A phenylalanine on a β-strand of ErpA, an iron-sulfur cluster insertion protein, lay at the centre of the site addressed by this 79-residue minibinder. All structures and changes in binding described here were computed, and none was measured in the laboratory.

Target sequence: MNVVFTESAANQAKVILAGEGDDKLNVRCFIQGGGCSGFQYGFTLDSIKEDDWIFETNGAKLLIDPMSGVYFKDATIDYVNDPLKGSMFIINNPNAKSTCGCGSSAAF

Starting binder: DRALRELERLLARLGVQLVAAQDPGGPTPAMNFSRKRIPSEEEFERILELMRRVGFSEEELRAIRRNYERRVREYEARR

Modelled complex:
Amino acid sequence: MNVVFTESAANQAKVILAGEGDDKLNVRCFIQGGGCSGFQYGFTLDSIKEDDWIFETNGAKLLIDPMSGVYFKDATIDYVNDPLKGSMFIINNPNAKSTCGCGSSAAF
Amino acid sequence: DRALRELERLLARLGVQLVAAQDPGGPTPAMNFSRKRIPSEEEFERILELMRRVGFSEEELRAIRRNYERRVREYEARR
Repeated sequence: MNVVFTESAANQAKVILAGEGDDKLNVRCFIQGGGCSGFQYGFTLDSIKEDDWIFETNGAKLLIDPMSGVYFKDATIDYVNDPLKGSMFIINNPNAKSTCGCGSSAAF
Repeated sequence: DRALRELERLLARLGVQLVAAQDPGGPTPAMNFSRKRIPSEEEFERILELMRRVGFSEEELRAIRRNYERRVREYEARR
């Protein structure tokens, strides 16, 4: 499984983790089911678990549980600063293109 | 803009990160927060107000609300 965790995303992860003060935490990215119109991505802080996929960039780790990992194949996790809407994590997931056009993220 | 800066300061204070997926229908935003730092309903409504002032659509705001409510239920159910 190949996931790109960009330097921009890794740097922001370090900022978040510095605010926590717990060196065992890392950023975890996952998929949550969303009613009939799609699903939502989630981020949380969590410790490493036995079956996690781990992607490391610039000393920051991105954790993905094995169940969510199926959906993140070939995805990019980036962090962008939009001067109009602010800064946010952006997930570019090529596997997410094939669903309804109602404005929600695609189902897989 | 002042609303954008205020929004960014509030998100940082609360430990909240905005996340969006790139898809053909446009980004569907969600928010991320720790179960140790769950925004209160008052804090969440303040975030929504600022996001509206910044220019997020009503559809985007509904998505964020669904995400917040689901995450709160999930975190409380795991106690």

In the starting model, binder residues Leu18, Ala20 and Gln22 paired through backbone hydrogen bonds with that phenylalanine, Phe89, and with the target's Ile91. The binder's Leu4, Glu8, Phe56 and Glu60 gathered around target residues Lys85 to Met88. Each step made one mutation in the template, the best binder so far.

In step 1, the glutamine 22 to arginine variant was predicted to bind as strongly as the template, which was retained. Both residues lay against the target's Ile90 and bonded to Ile91 through the backbone, an interaction that needs no particular side chain.

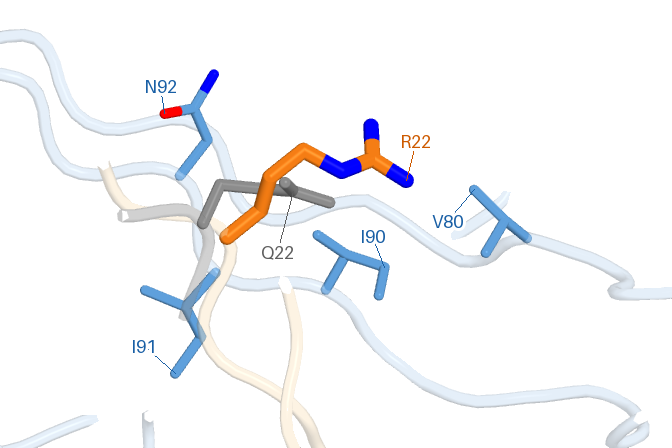
Glutamine 22 to arginine near target Ile90 and Ile91, with the old side chain gray, the new one orange and target residues blue. Throughout, dashed lines are the polar contacts of just the one model drawn; the text goes by what most predictions agree on, which may be fewer bonds.

In step 2, the binder carrying alanine 30 to glycine showed no change in predicted affinity and was not kept. This strand alanine had no steady target contact, and glycine only grazed the target's Gly103 and Ser104.

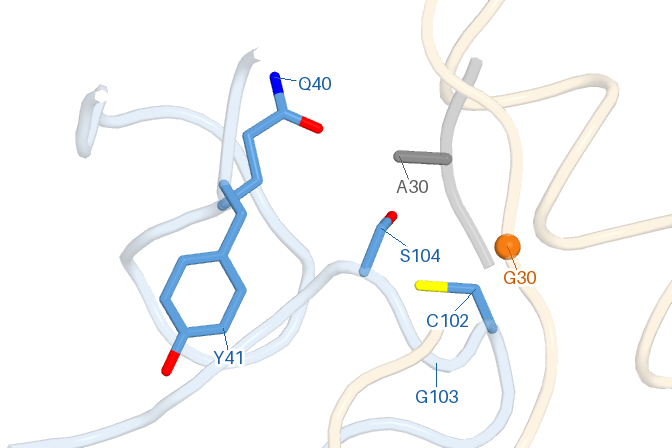
Alanine 30 to glycine, with target Tyr41, Gly103 and Ser104.

Step 3, arginine 71 to glutamate, was modelled to bind about as tightly as the template and was set aside. The arginine, in the third helix, only brushed the target's Phe43 and Thr44, so reversing its charge apparently disturbed little.

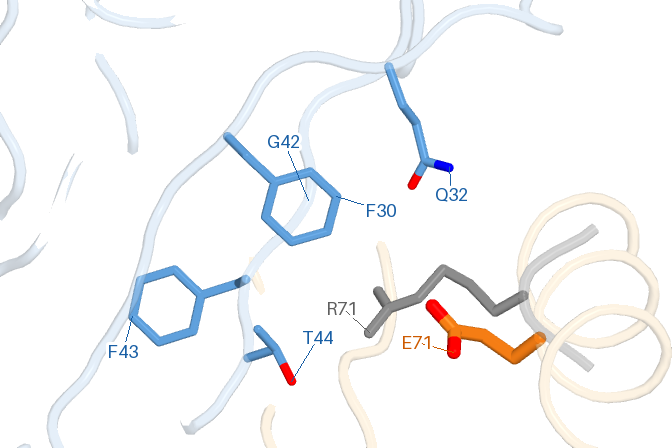
Arginine 71 to glutamate, with target Phe43 and Thr44.

In step 4, the proline 29 to tryptophan variant was predicted to bind more strongly, and it became the template. Proline, in the second strand, had made no steady contact, whereas tryptophan rested on the target's Met88, a favorable pairing of aromatic ring and methionine. The pose shifted, bringing binder Asp23 into a hydrogen bond with target Tyr41, and both Asp23 and Pro24 against target Ala96. The gain may have reflected both the packing and the repositioning.

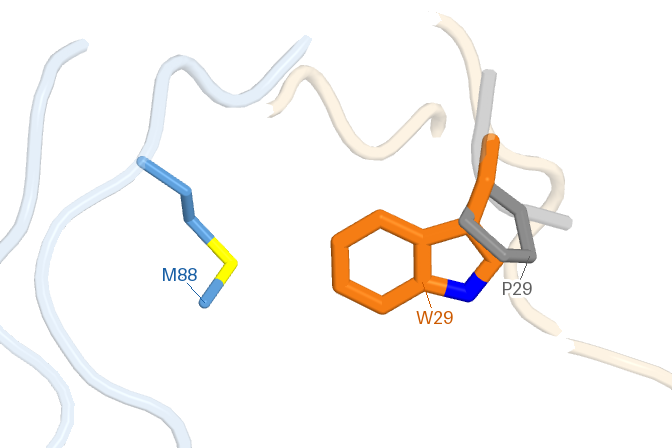
Proline 29 to tryptophan, with target Met88.

In step 5, arginine 71 to phenylalanine brought a predicted loss of affinity and was dropped. In the new template, the arginine hydrogen-bonded to the target's Thr44. The ring could only lie against this polar residue, which was probably a poor exchange.

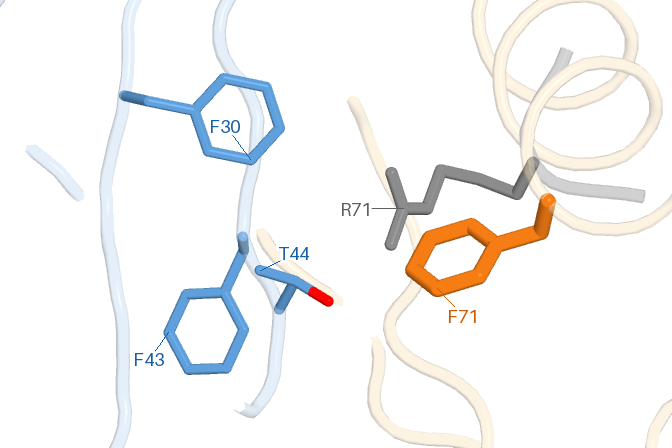
Arginine 71 to phenylalanine, with target Phe43 and Thr44.

Step 6, glutamate 8 to leucine, was computed to bind far less tightly and was discarded. From the first helix, glutamate had touched the target's Gly86 and hydrogen-bonded to the Ser87 backbone. The variant could not be placed reliably, but a hydrophobic side chain plausibly suited this polar backbone badly.

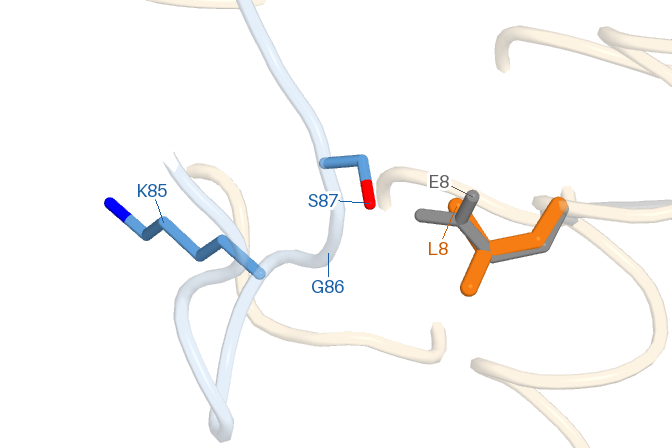
Glutamate 8 to leucine, laid onto the template's pose, with target Gly86 and Ser87.

In step 7, the phenylalanine 56 to leucine variant was predicted to bind less strongly and was not kept. The loop phenylalanine had leaned on the target's Lys85, which leucine did not steadily reach. The salt bridge from binder Glu60 to Lys85 also vanished, suggesting that the ring helped position the lysine.

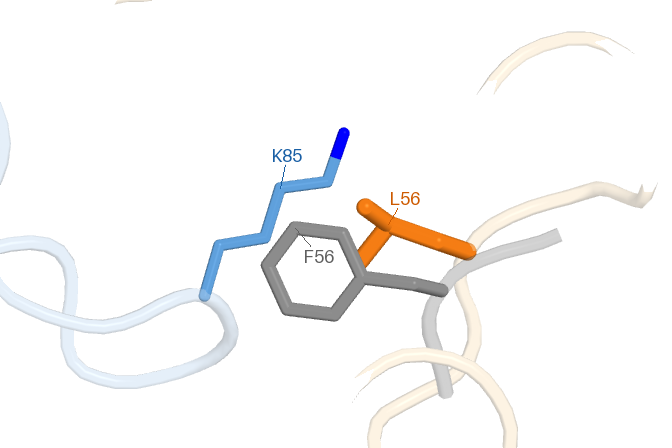
Phenylalanine 56 to leucine, with target Lys85.

In step 8, the binder carrying serine 34 to isoleucine lost predicted affinity and was dropped. This loop position traded a hydrogen bond to the target's Glu20 for packing on Ile16 and Leu45, while the bonds from binder Asp23 and Arg71 were lost. The added nonpolar contact apparently did not compensate.

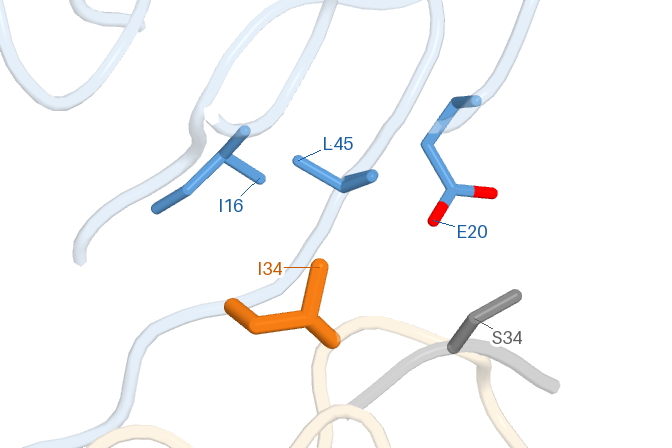
Serine 34 to isoleucine, with target Ile16, Glu20 and Leu45.

Step 9, glutamate 60 to tryptophan, was modelled to bind less tightly, and the template stood. The helical glutamate had formed a salt bridge with the target's Lys85, whereas tryptophan found no steady partner. Losing the charge pair was the likely cost.

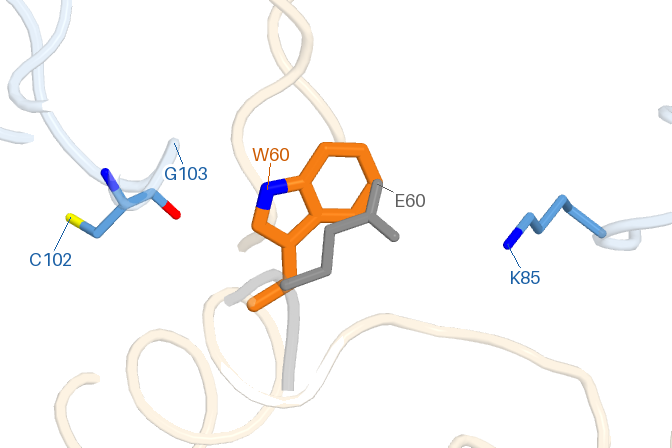
Glutamate 60 to tryptophan, with target Lys85.

In step 10, the glutamate 59 to alanine variant was expected to bind as strongly as the template and was not adopted. Alanine gave up a contact with the target's Cys102, which seemed to matter less than the salt bridge next door.

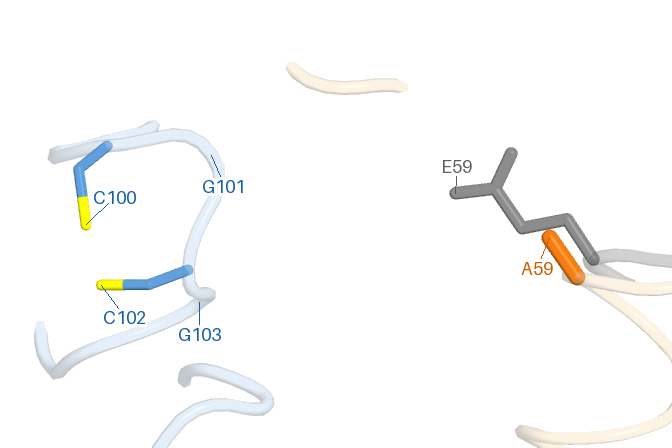
Glutamate 59 to alanine, with target Cys102 and Gly103.

In step 11, glutamine 22 to methionine left both predicted affinity and the template unchanged. Like arginine, methionine preserved the contacts with the target's Ile90 and Ile91, so long side chains of differing polarity appeared interchangeable here.

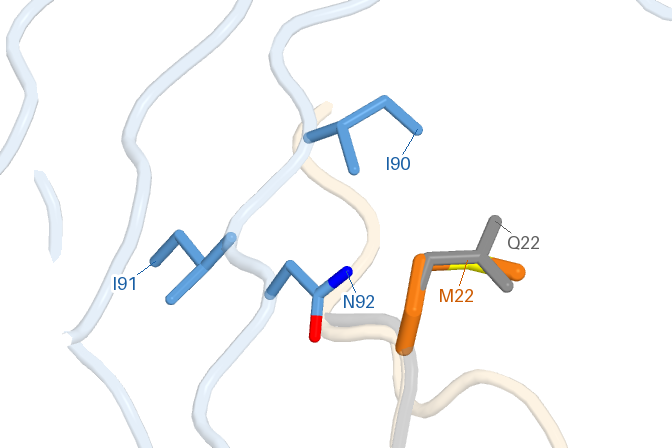
Glutamine 22 to methionine, with target Ile90 and Ile91.

Step 12, glutamine 17 to arginine, was computed to bind far less tightly and was discarded. The glutamine, in the pairing strand, had nestled against the target's Ile16 and Phe89. No reliable pose emerged for the variant, but a longer, charged side chain may have fitted poorly beside these hydrophobic residues.

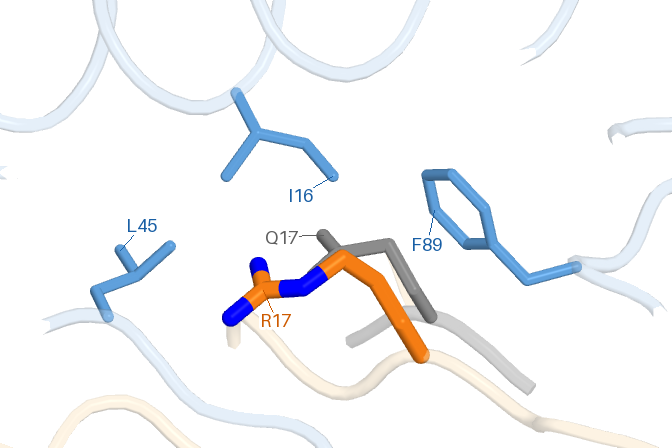
Glutamine 17 to arginine, with target Ile16, Leu45 and Phe89.

In step 13, the tyrosine 75 to phenylalanine variant was predicted to bind as strongly as the template and was set aside. Late in the third helix, tyrosine only skimmed the target's Thr44, so its hydroxyl presumably contributed little in this template.

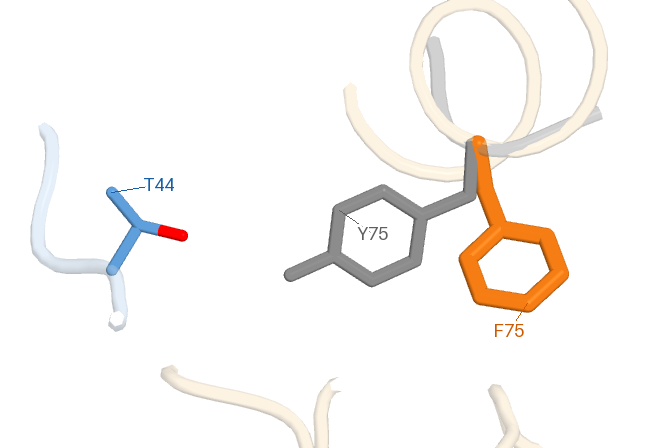
Tyrosine 75 to phenylalanine, with target Thr44.

In step 14, the binder carrying glutamate 8 to glutamine showed no change in predicted affinity and was not kept. Glutamine made only faint contact with the target's Asn81, Gly86 and Ser87. Taken with the leucine result, this suggested that polarity mattered more than the charge or the specific hydrogen bond.

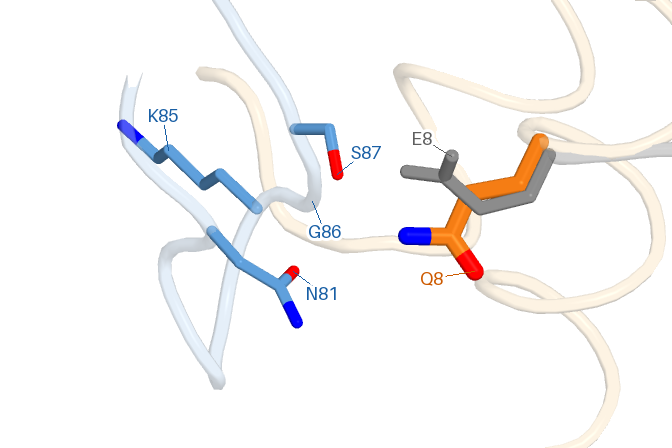
Glutamate 8 to glutamine, with target Asn81, Gly86 and Ser87.

Step 15, glutamate 74 to lysine, was modelled to bind less tightly and was dropped. Either side chain scarcely reached the target's Gln32 from the third helix. Contacts with target Gly103 and Ser104 disappeared, but they had also done so without penalty in step 14, leaving the decline unexplained.

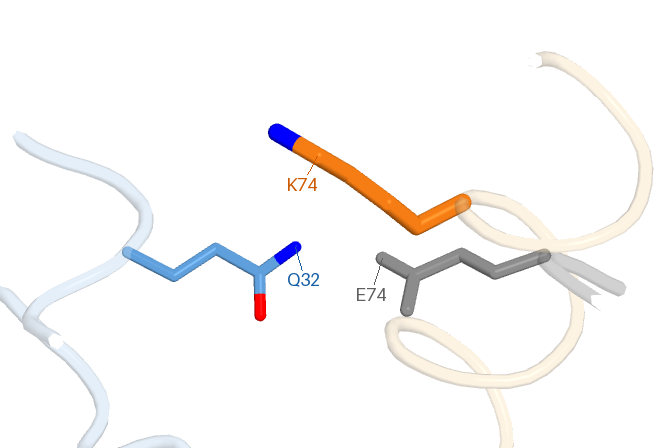
Glutamate 74 to lysine, with target Gln32.

In step 16, the asparagine 32 to leucine variant was expected to bind more strongly, and it became the template. Asparagine, in the second strand, had touched only the target's Phe43, while leucine spread across Phe43, Thr44 and Leu45. Better coverage of this largely hydrophobic patch seemed to outweigh the lost bond from binder Arg71 to Thr44. Binder Gln17 also gained a hydrogen bond to target Gln12.

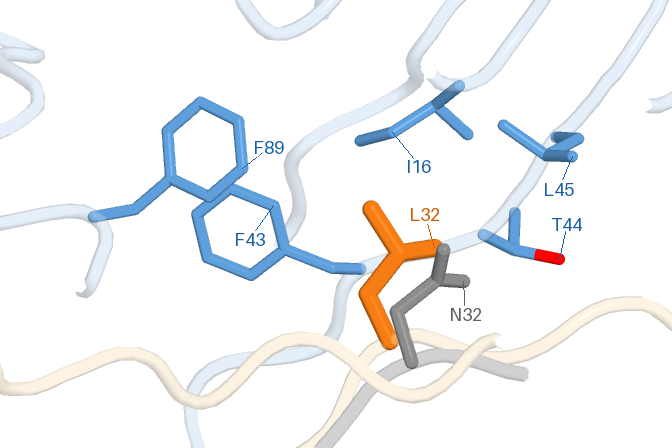
Asparagine 32 to leucine, with target Phe43, Thr44 and Leu45.

In step 17, leucine 4 to alanine brought a predicted loss of affinity and was not kept. From the first helix, leucine had covered the target's Lys85 and Gly86. Alanine only grazed Leu84 and Gly86, and was probably too short to pack against this turn.

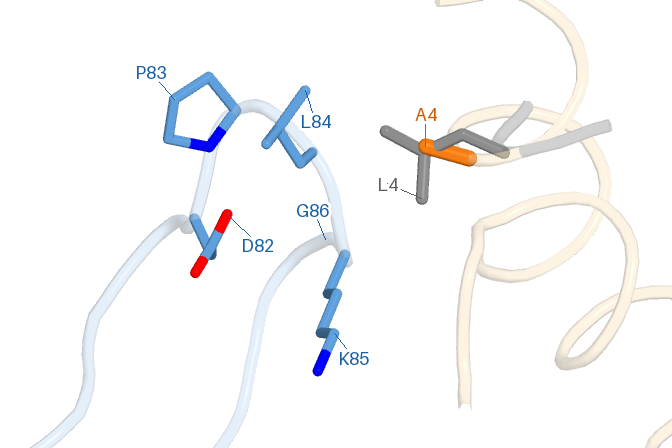
Leucine 4 to alanine, with target Leu84, Lys85 and Gly86.

Step 18, alanine 30 to glycine, was computed to bind far more tightly and gave the new template. Alanine had brushed the target's Tyr41, and glycine only brushed Phe108, but the pose shifted. Binder Val19 and Ala21 now packed against Phe108, and Gln22 extended the backbone pairing to target Asn93. Removing the methyl group may have made room for the Phe108 ring. Because the same mutation had been neutral in step 2, its benefit appeared to depend on Trp29, Leu32 or both in the binder.

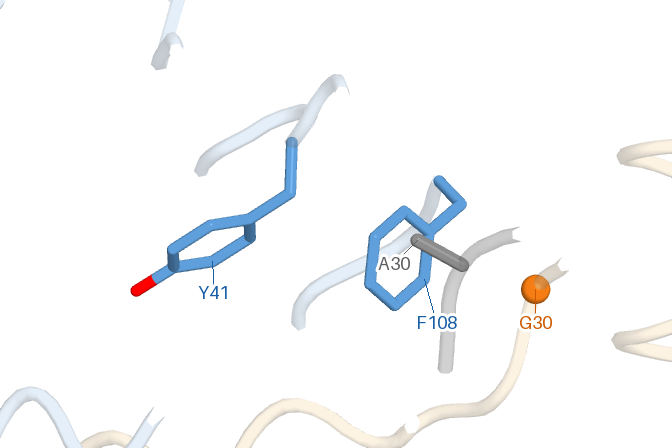
Alanine 30 to glycine, with target Tyr41 and Phe108.

The best design thus combined proline 29 to tryptophan, alanine 30 to glycine and asparagine 32 to leucine. It was predicted to bind far more strongly than the starting binder, with a confidently modelled interface.

Final binder: DRALRELERLLARLGVQLVAAQDPGGPTWGMLFSRKRIPSEEEFERILELMRRVGFSEEELRAIRRNYERRVREYEARR

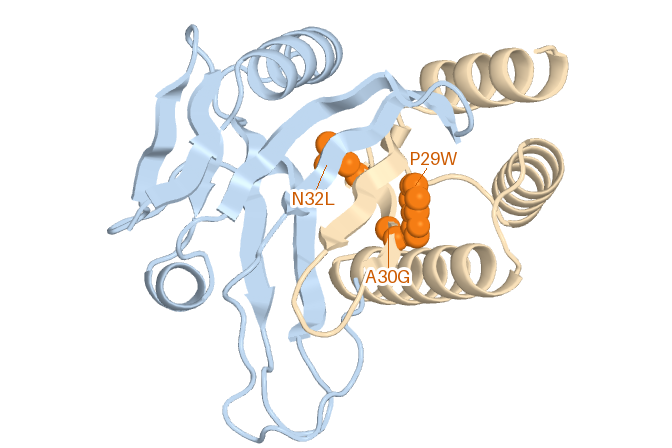
The final complex, with the target pale blue, the binder pale orange and side chains differing from the start as orange spheres.

Overall, the predictions favored a binder strand, residues 18 to 22, paired with the target's Phe89, Ile91 and Asn93, with Val19 against a hydrophobic cluster that included Phe43 and Phe108. On the second strand, they favored a large aromatic at 29 for target Met88, leucine at 32 for target Phe43 to Leu45 and, in that setting, glycine at 30. The target's Lys85 to Ser87 turn was best met by a bulky nonpolar residue at binder position 4, a polar one at 8, an aromatic at 56 and an acid at 60. Glutamine at 17 and serine at 34 were worth retaining, whereas positions 22, 59 and 75 tolerated the changes tried. The models disfavored arginine at 17, lysine at 74, smaller side chains at 4 and 56, and hydrophobic replacements for the polar contacts at 8, 34, 60 and 71.